The starting design was a 75-residue minibinder that laid its third and fourth helices against a RusA family crossover junction endodeoxyribonuclease from Paenibacillus. All structures and binding outcomes here were computed, with a model judging each interface, and none was measured.

Target sequence: MIKFTVYGEPVAQGRPRASTATGFVKMYDPAKSRHYKDYVRLASREYAPSQPLQGALGLEVIAYRPLTSVIRKSPKKAAAAERGEILPLTSPDADNYLKGITDALKGVMWNDDNQVVDAIVKKRYSAKPRIEISIWEVSA

Starting binder: NEYKELVELLLKVRDNPEEFWEKFEKRVKELKIDDKKIQLVKNIFKAYGKEIAESDEDEIKHFARVLVRELLRDQ

The predicted pose of the binder on its target:
């Protein structure tokens, strides 16, 4: 099993939000999504096997988003969010995090995305924004 | 060593970007690091360095180590 953490607020694949913020020149930088995938790829190299993994693989991605100001200001809500009892019900969608991470790990962990036969993605809140990645071999 | 030196320079760029970007760039060019690696690392740092730096000292150190490891890969 390969397991590692990439610190920083997770950035999902291709999901800009600019409608109500037209007064702000840039709410979303399309290059930021590309640079996030580059950062994840670089962070993953330390954990990469000597050769890309062969055969059937499982992948789990947990995207820990920063606490909202409402949650952060309440110690009870912050603790509940850390326990997974308050969950993010807003964009980005969970699958957009998975797609971004899958793209970043291709060529490092595996060569062919078809190898990922089990895929799990979760959205969570945390006071310590990050992604947690787990990769394992699926036994037949 | 070069690893520790470059990590410290990136941490200082967080706080004093005008002063320490020039020092960082000079140092990486003295080490003959590939320009593509330098540009890649600069782009990532500019996109995320401020956000990560304002949260937790361990997080910014991890971020800086990831970037410096790429700079020094195959040196």
């Amino acid at each position: 099993m390969i397991k590692f953490t990439v610190y920083g607020e997770p950035v999902a694949q291709g999901r800009p939000r600019a409608s109500t913020a037209t007064g702000f020149v840039k709410m979303y930088d399309p290059a930021k999504s590309r640079h996030y995938k580059d950062y994840v790829r670089l962070a993953s190299r330390e954990y990469a096997p000597s050769q890309p993994l062969q055969g059937a693989l499982g992948l789990e991605v947990i995207a820990y988003r920063p606490l909202t100001s409402v949650i952060r200001k309440s110690p009870k809500k912050a603790a509940a969010a850390e326990r997974g009892e308050i969950l993010p019900l807003t964009s980005p969608d969970a699958d957009n995090y998975l797609k971004g991470i899958t793209d970043a790990l291709k060529g490092v962990m595996w060569n062919d995305d078809n190898q990922v036969v089990d895929a799990i993605v979760k959205k969570r809140y945390s006071a310590k924004p990050r992604i947690e990645i787990s990769i394992w071999e699926v036994s037949a | 060593n070069e690893y520790k030196e470059l990590v410290e320079l990136l941490l200082k760029v967080r706080d004093n970007p005008e002063e320490f970007w020039e020092k960082f760039e000079k140092r990486v060019k003295e080490l003959k690091i590939d320009d593509k690696k330098i540009q890649l690392v600069k782009n990532i740092f500019k996109a995320y360095g401020k956000e990560i730096a304002e949260s937790d000292e361990d997080e910014i150190k991890h971020f800086a180590r990831v970037l410096v490891r790429e700079l020094l890969r195959d040196q």

On binder helix 3, L40, N43, I44, A47 and Y48 covered a largely helical target surface that included H35, Y36, D38, Y39 and L42, while E51 paired with target K32. On helix 4, E59 and H62 lay against the target's strand residue Y7, F63 met its Y39, and V66 met its Y39, L42 and A43. Salt bridges joined binder D56 to target K128, binder R69 to target E46, and binder E70 to target R45.

Every mutation was made in the binder, and each round was built on and compared with the best design so far, called the reference.

## Round 1: R73M

R73, in the binder's tail, sat close to the like charge of target R45. With methionine there, the design underperformed in silico and was dropped. M73 only grazed R45. Removing an apparent repulsion might have been expected to help, and the contacts did not explain the loss.

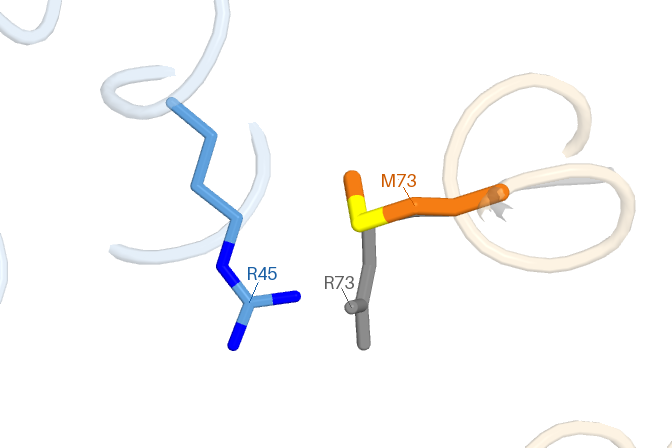
R73M beside target R45, with the old side chain in gray, the new one in orange and target residues in blue. The close-ups each come from a single predicted structure, whose polar contacts are dashed; the description keeps to bonds found in a majority of the models.

## Round 2: A47S

A47 on helix 3 rested against target H35. The modelled interaction got stronger with serine, and this became the reference. S47 kept the contact and added a hydrogen bond to H35, the likely source of the gain, since serine offers a polar group with little extra bulk. Binder Y48 also shifted, losing its contacts with target K32 and H35.

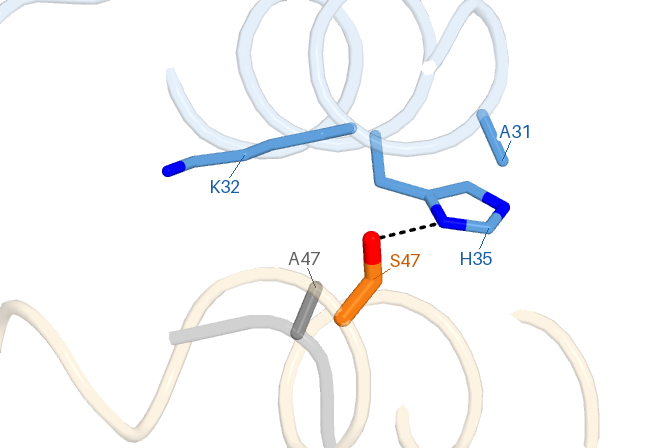
A47S with target A31, K32 and H35.

## Round 3: D58E

D58 on helix 4 had no lasting contact with the target. Lengthening it to glutamate made essentially no difference in silico, so the reference stayed. E58 did not engage the target either, as might be expected of a conservative swap outside the contact surface.

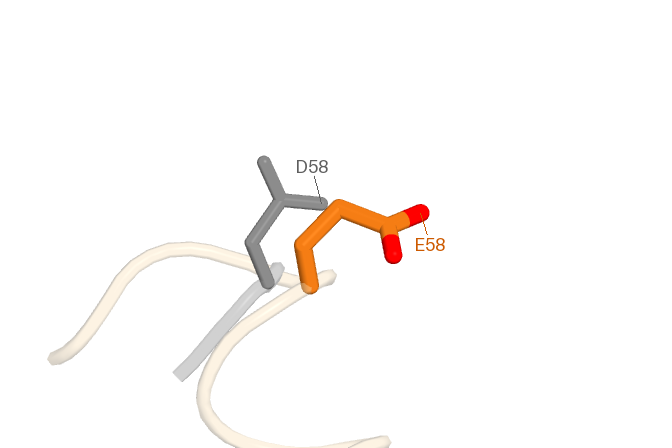
D58E, with no target residue near enough to draw.

## Round 4: E70M

E70 on helix 4 lay against target L42 and formed a salt bridge with target R45. The modelled interaction became much weaker, and the mutation was discarded. M70 still touched L42 but could not pair with R45, and binder R73 now pressed against that arginine. The lost negative charge, between two positive side chains, was the probable cause.

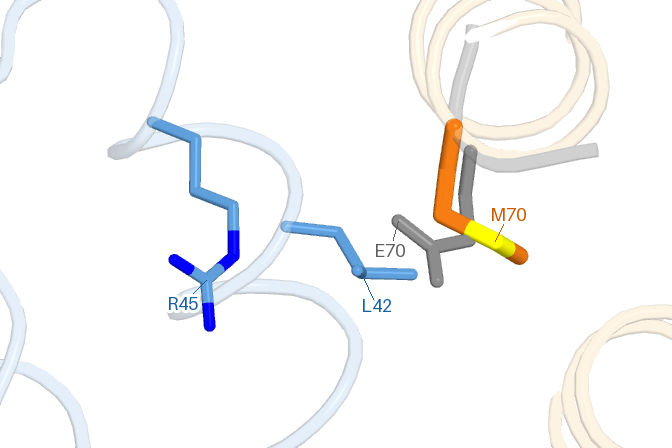
E70M with target L42 and R45.

## Round 5: Y48F

Y48 on helix 3 contacted target V11, Y36 and Y39 and hydrogen-bonded to the backbone of target E9. Phenylalanine performed about as well in silico and was not adopted. F48 lost the hydrogen bond and settled among target V11, K32, H35 and Y36. The ring apparently did the useful work, and the hydroxyl was dispensable.

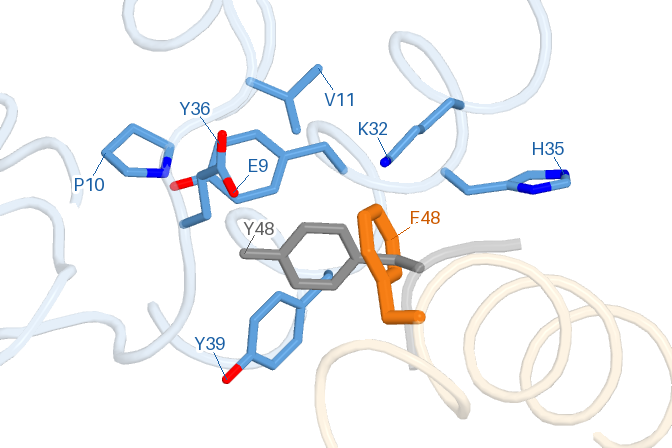
Y48F among target E9, V11, K32, H35, Y36 and Y39.

## Round 6: L40K

L40 on helix 3 sat against target D38 and L42. The lysine variant underperformed the reference in silico and was set aside. K40 only brushed those residues, forming no salt bridge with D38, and binder I52 lost contact with target G8. Leucine's nonpolar bulk seemed to suit this spot better than a flexible, charged chain, even beside an acid.

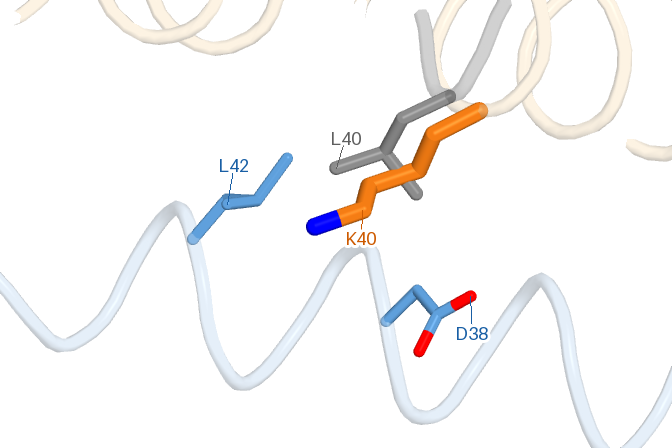
L40K with target D38 and L42.

## Round 7: L67A

L67 on helix 4 made only glancing contact with target L42. Trimming it to alanine weakened the modelled interaction, so leucine stayed. A67 was out of contact, and binder I52 slipped off target G8, although binder D58 gained a salt bridge with target K128. L67 may have mattered mostly for holding the binder's helices in position.

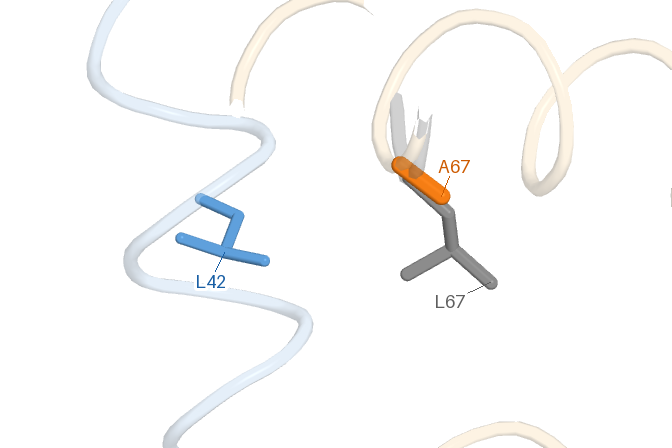
L67A near target L42.

## Round 8: D56E

D56, in the loop between helices 3 and 4, formed a salt bridge with target K128. The modelled interaction was about the same with glutamate, and the reference was retained. E56 had no persistent target contact, which suggested that this bridge contributed little. Exposed ion pairs often do, because water competes for both charges.

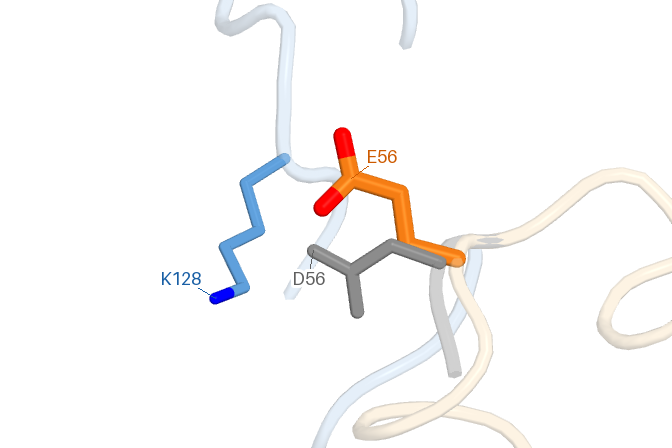
D56E near target K128.

## Round 9: E59L

E59 on helix 4 leaned on target Y7. Leucine underperformed in silico and was not kept. L59 still touched Y7, while binder Y48 gained contact with target K32 and binder E51 hydrogen-bonded to the backbone of target E9. Those contacts gave no clear reason for the decline, but a bulky hydrophobe beside the ring evidently offered no automatic gain.

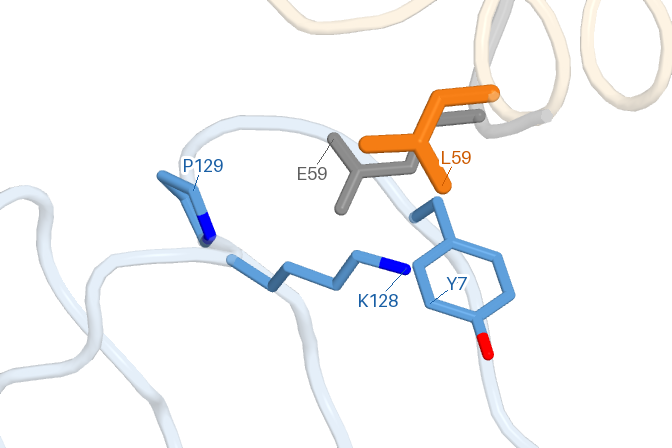
E59L with target Y7, K128 and P129.

## Round 10: Y48F + E59A + H62S

Binder Y48 touched target V11, Y36 and Y39 and bonded to the E9 backbone, while binder E59 and H62 both rested on target Y7. The combination outperformed the reference in silico and replaced it.

F48 sat against target K32, H35 and Y36, and both A59 and S62 kept contact with Y7. The salt bridge to target E46 passed from binder R69 to R65, with R69 still alongside. Smaller side chains may have let helix 4 fit more comfortably over Y7. Y48F had been neutral alone, which pointed toward the other two mutations, but neither was tested separately.

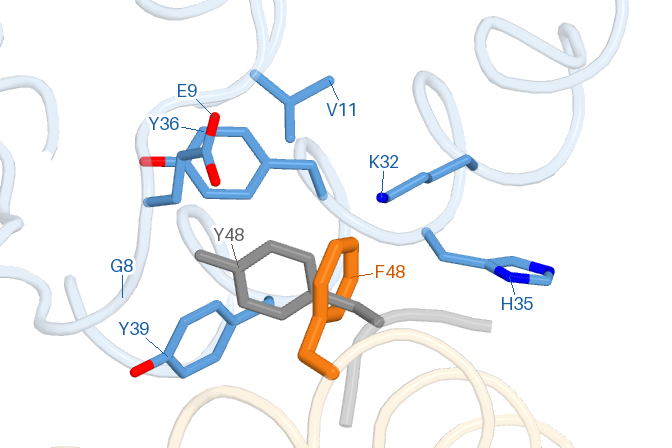
Y48F with target G8, E9, V11, K32, H35, Y36 and Y39.

## Round 11: D58E

D58 still had no regular target partner in the new reference. Glutamate again left the modelled interaction essentially unchanged and was not carried forward. This time E58 lay against target Y7, hydrogen-bonded to it and formed a salt bridge with target K128. The cost of desolvating and ordering a flexible acid may have cancelled the benefit.

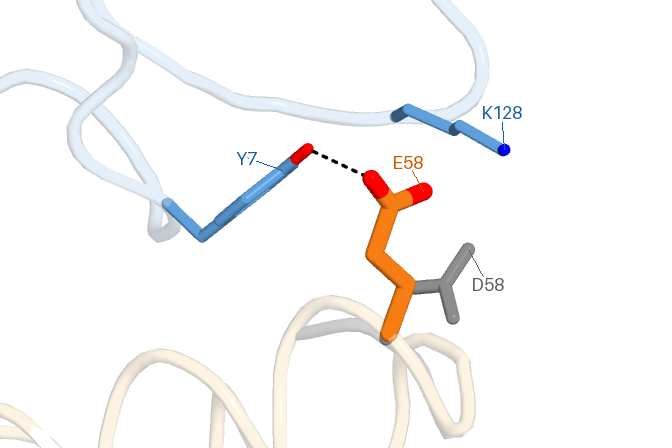
D58E with target Y7 and K128.

## Round 12: L71A

L71, late in helix 4, did not engage the target directly. The alanine variant nevertheless underperformed in silico and was dropped. A71 made no contact either, but binder I52 came away from target G8 and Y39, while binder E51 moved against G8. As with L67A, removing a large side chain may have disturbed the binder's own packing and shifted its contact face.

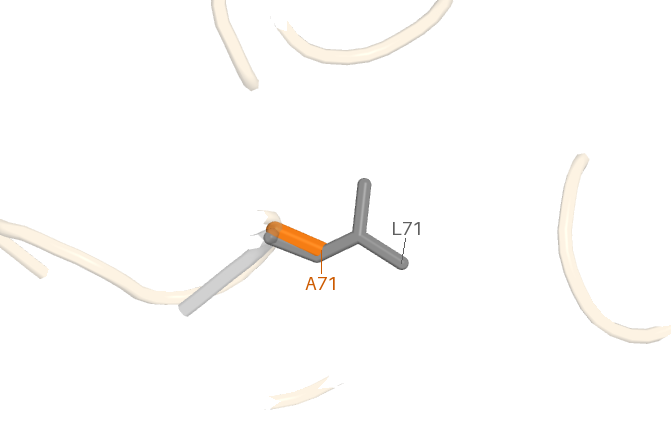
L71A, with no target residue close enough to show.

## Round 13: D74G

D74 in the binder's tail had no stable target contact. Glycine performed on a par with the reference in silico, so aspartate stayed. G74 also remained clear of the target, and binder I44 picked up a contact with target L42. This end of the chain seemed to tolerate both lost charge and added flexibility.

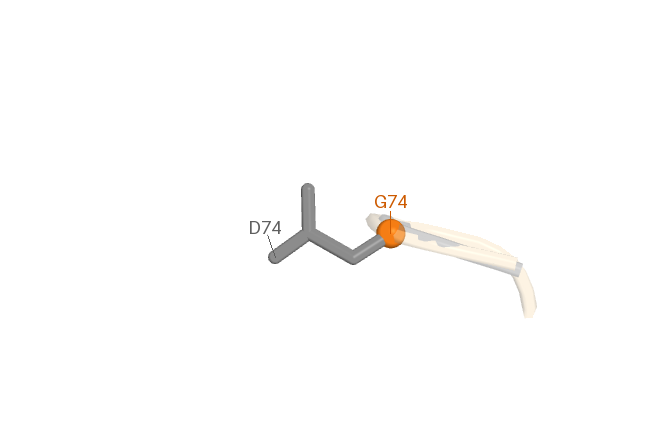
D74G, with no target residue within drawing range.

## Round 14: L40G + D56Y + L67R

Binder L40 contacted target D38 and L42, while binder D56 and L67 just skimmed target K128 and L42, respectively. This variant underperformed by a wide margin in silico and was rejected. It could not be placed reliably on the target, so no new contacts could be read. Glycine tends to destabilize helices, and arginine put a charge at a possibly structural position, but the blame could not be divided among the mutations.

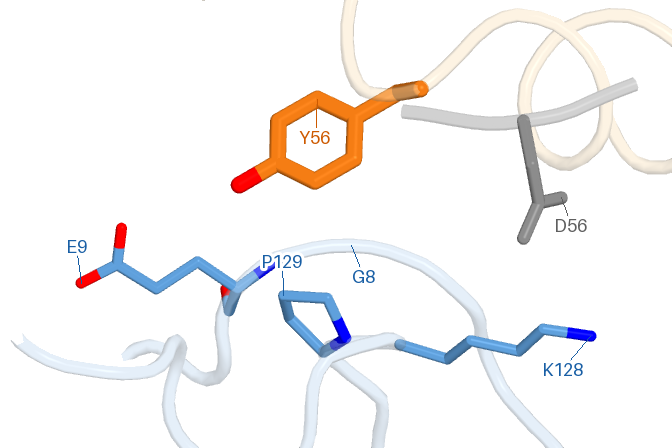
D56Y with target G8, E9, K128 and P129, the variant overlaid on the earlier design's pose.

## Round 15: E70I

E70 still touched target L42 and paired with target R45. With isoleucine, the modelled interaction got far weaker, and the reference stood. I70 kept the L42 contact without the salt bridge, and binder I52 lost target Y39. Two differently shaped hydrophobes had now fared similarly here, strengthening the inference that the charge mattered.

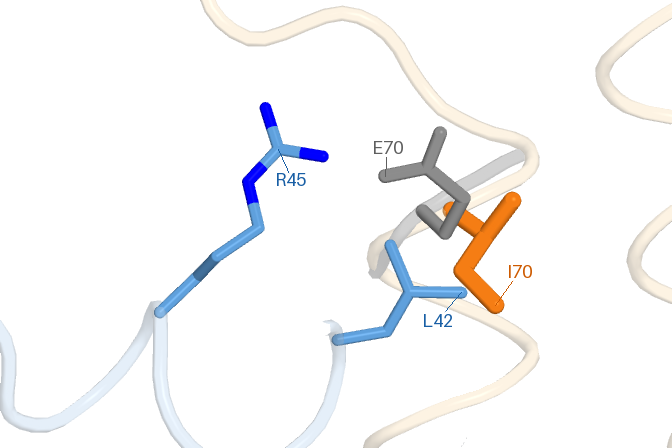
E70I with target L42 and R45.

## Round 16: S55L

S55, at the end of helix 3, had no consistent contact with the target. The leucine variant outperformed the reference in silico and took its place. L55 reached target P129, and the salt bridge to target E46 returned from binder R65 to R69. Proline's nonpolar ring is a natural partner for leucine, so the gain probably came from covering a patch that serine could not reach.

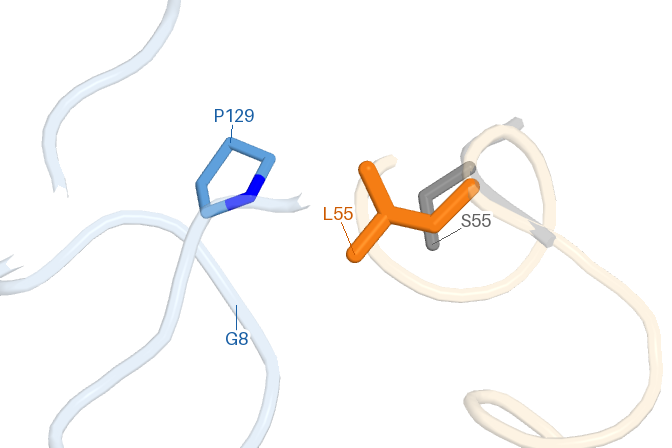
S55L with target G8 and P129.

## Round 17: L40K + D56E + L67I

Binder L40 touched target D38, binder D56 paired with target K128, and binder L67 grazed target L42. Together, the mutations weakened the modelled interaction, and none was kept.

K40 remained against D38, E56 lay along K128 and kept the bridge, and I67 lost touch with the target. Elsewhere, binder F48 gained target Y39 and binder R65 paired with target E46, while binder I52 left target Y7. The earlier single mutations made L40K a likelier culprit than D56E, though L67I could also have contributed.

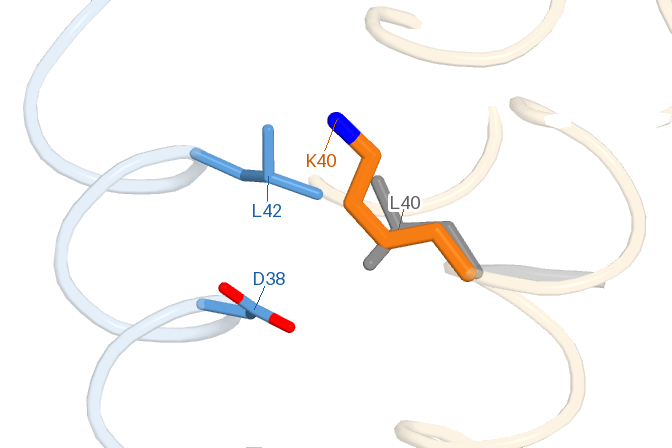
L40K with target D38 and L42.

## Round 18: S47K

S47 hydrogen-bonded to target H35. Lysine neither strengthened nor weakened the modelled interaction appreciably, so serine remained. K47 gave up that bond, lay along target K32 and H35, and reached a salt bridge with target D29. One polar interaction seemed to have replaced another, and the site evidently had room for a long side chain.

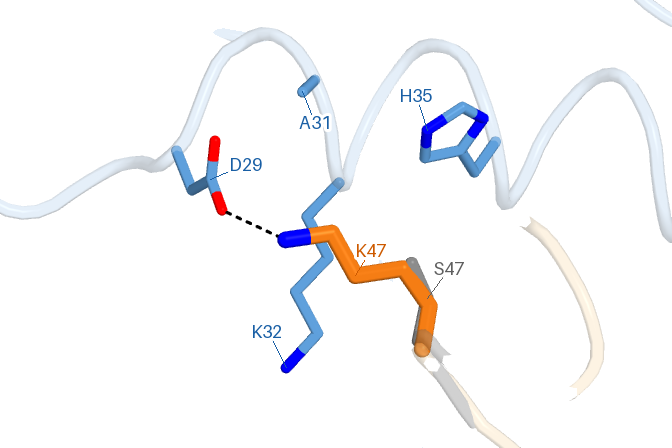
S47K with target D29, A31, K32 and H35.

## Round 19: S47L + D56N + R73N

Binder S47 bonded to target H35, binder D56 paired with target K128, and binder R73 sat near target R45. The variant heavily underperformed in silico and was discarded. L47 touched H35 without a hydrogen bond, N56 lost K128, and N73 hardly met R45. Earlier rounds made the lost polar group at 47 and the lost arginine at 73 plausible causes, but this round isolated neither.

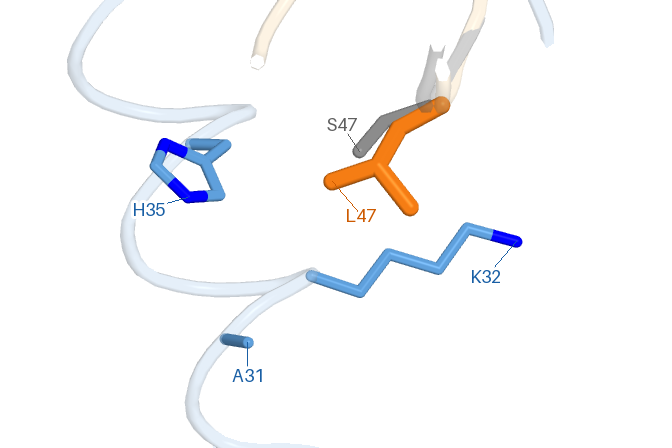
S47L with target A31, K32 and H35.

## The final design and what the predictions favor

The best design came from round 16 and carried A47S + Y48F + S55L + E59A + H62S. It far outperformed the start in silico, with a confidently predicted interface.

Final binder: NEYKELVELLLKVRDNPEEFWEKFEKRVKELKIDDKKIQLVKNIFKSFGKEIAELDEDAIKSFARVLVRELLRDQ

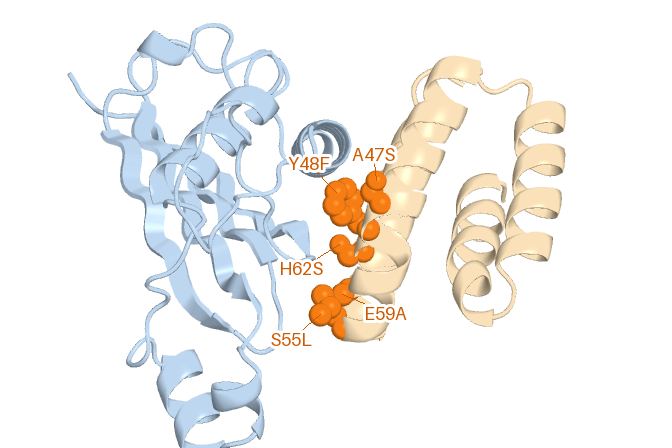
The final complex, with the target in pale blue, the binder in pale orange and side chains that differ from the start as orange spheres.

The predictions favored a nonpolar center with well-placed polar groups around it. Binder I44, I52, F63 and V66 gathered around target Y39, though none was mutated to test its role. Position 48 accepted either tyrosine or phenylalanine near target Y36. Leucine was preferred at 40, beside target D38, and at 55, against target P129. Small residues at 59 and 62 suited target Y7, with the caveat that they arrived together with Y48F.

The clearest polar preference was glutamate at binder position 70, opposite target R45. Position 47 favored a side chain with a polar partner, either serine for target H35 or lysine for target D29. Salt bridges from 56 or 58 to target K128 made little predicted difference.

The changes to avoid, by these predictions, were hydrophobes at 70, lysine at 40, leucine at 59, and trimming L67 or L71, which seemed to support the interface from behind. R73 was also worth keeping, despite the like charge of target R45 beside it.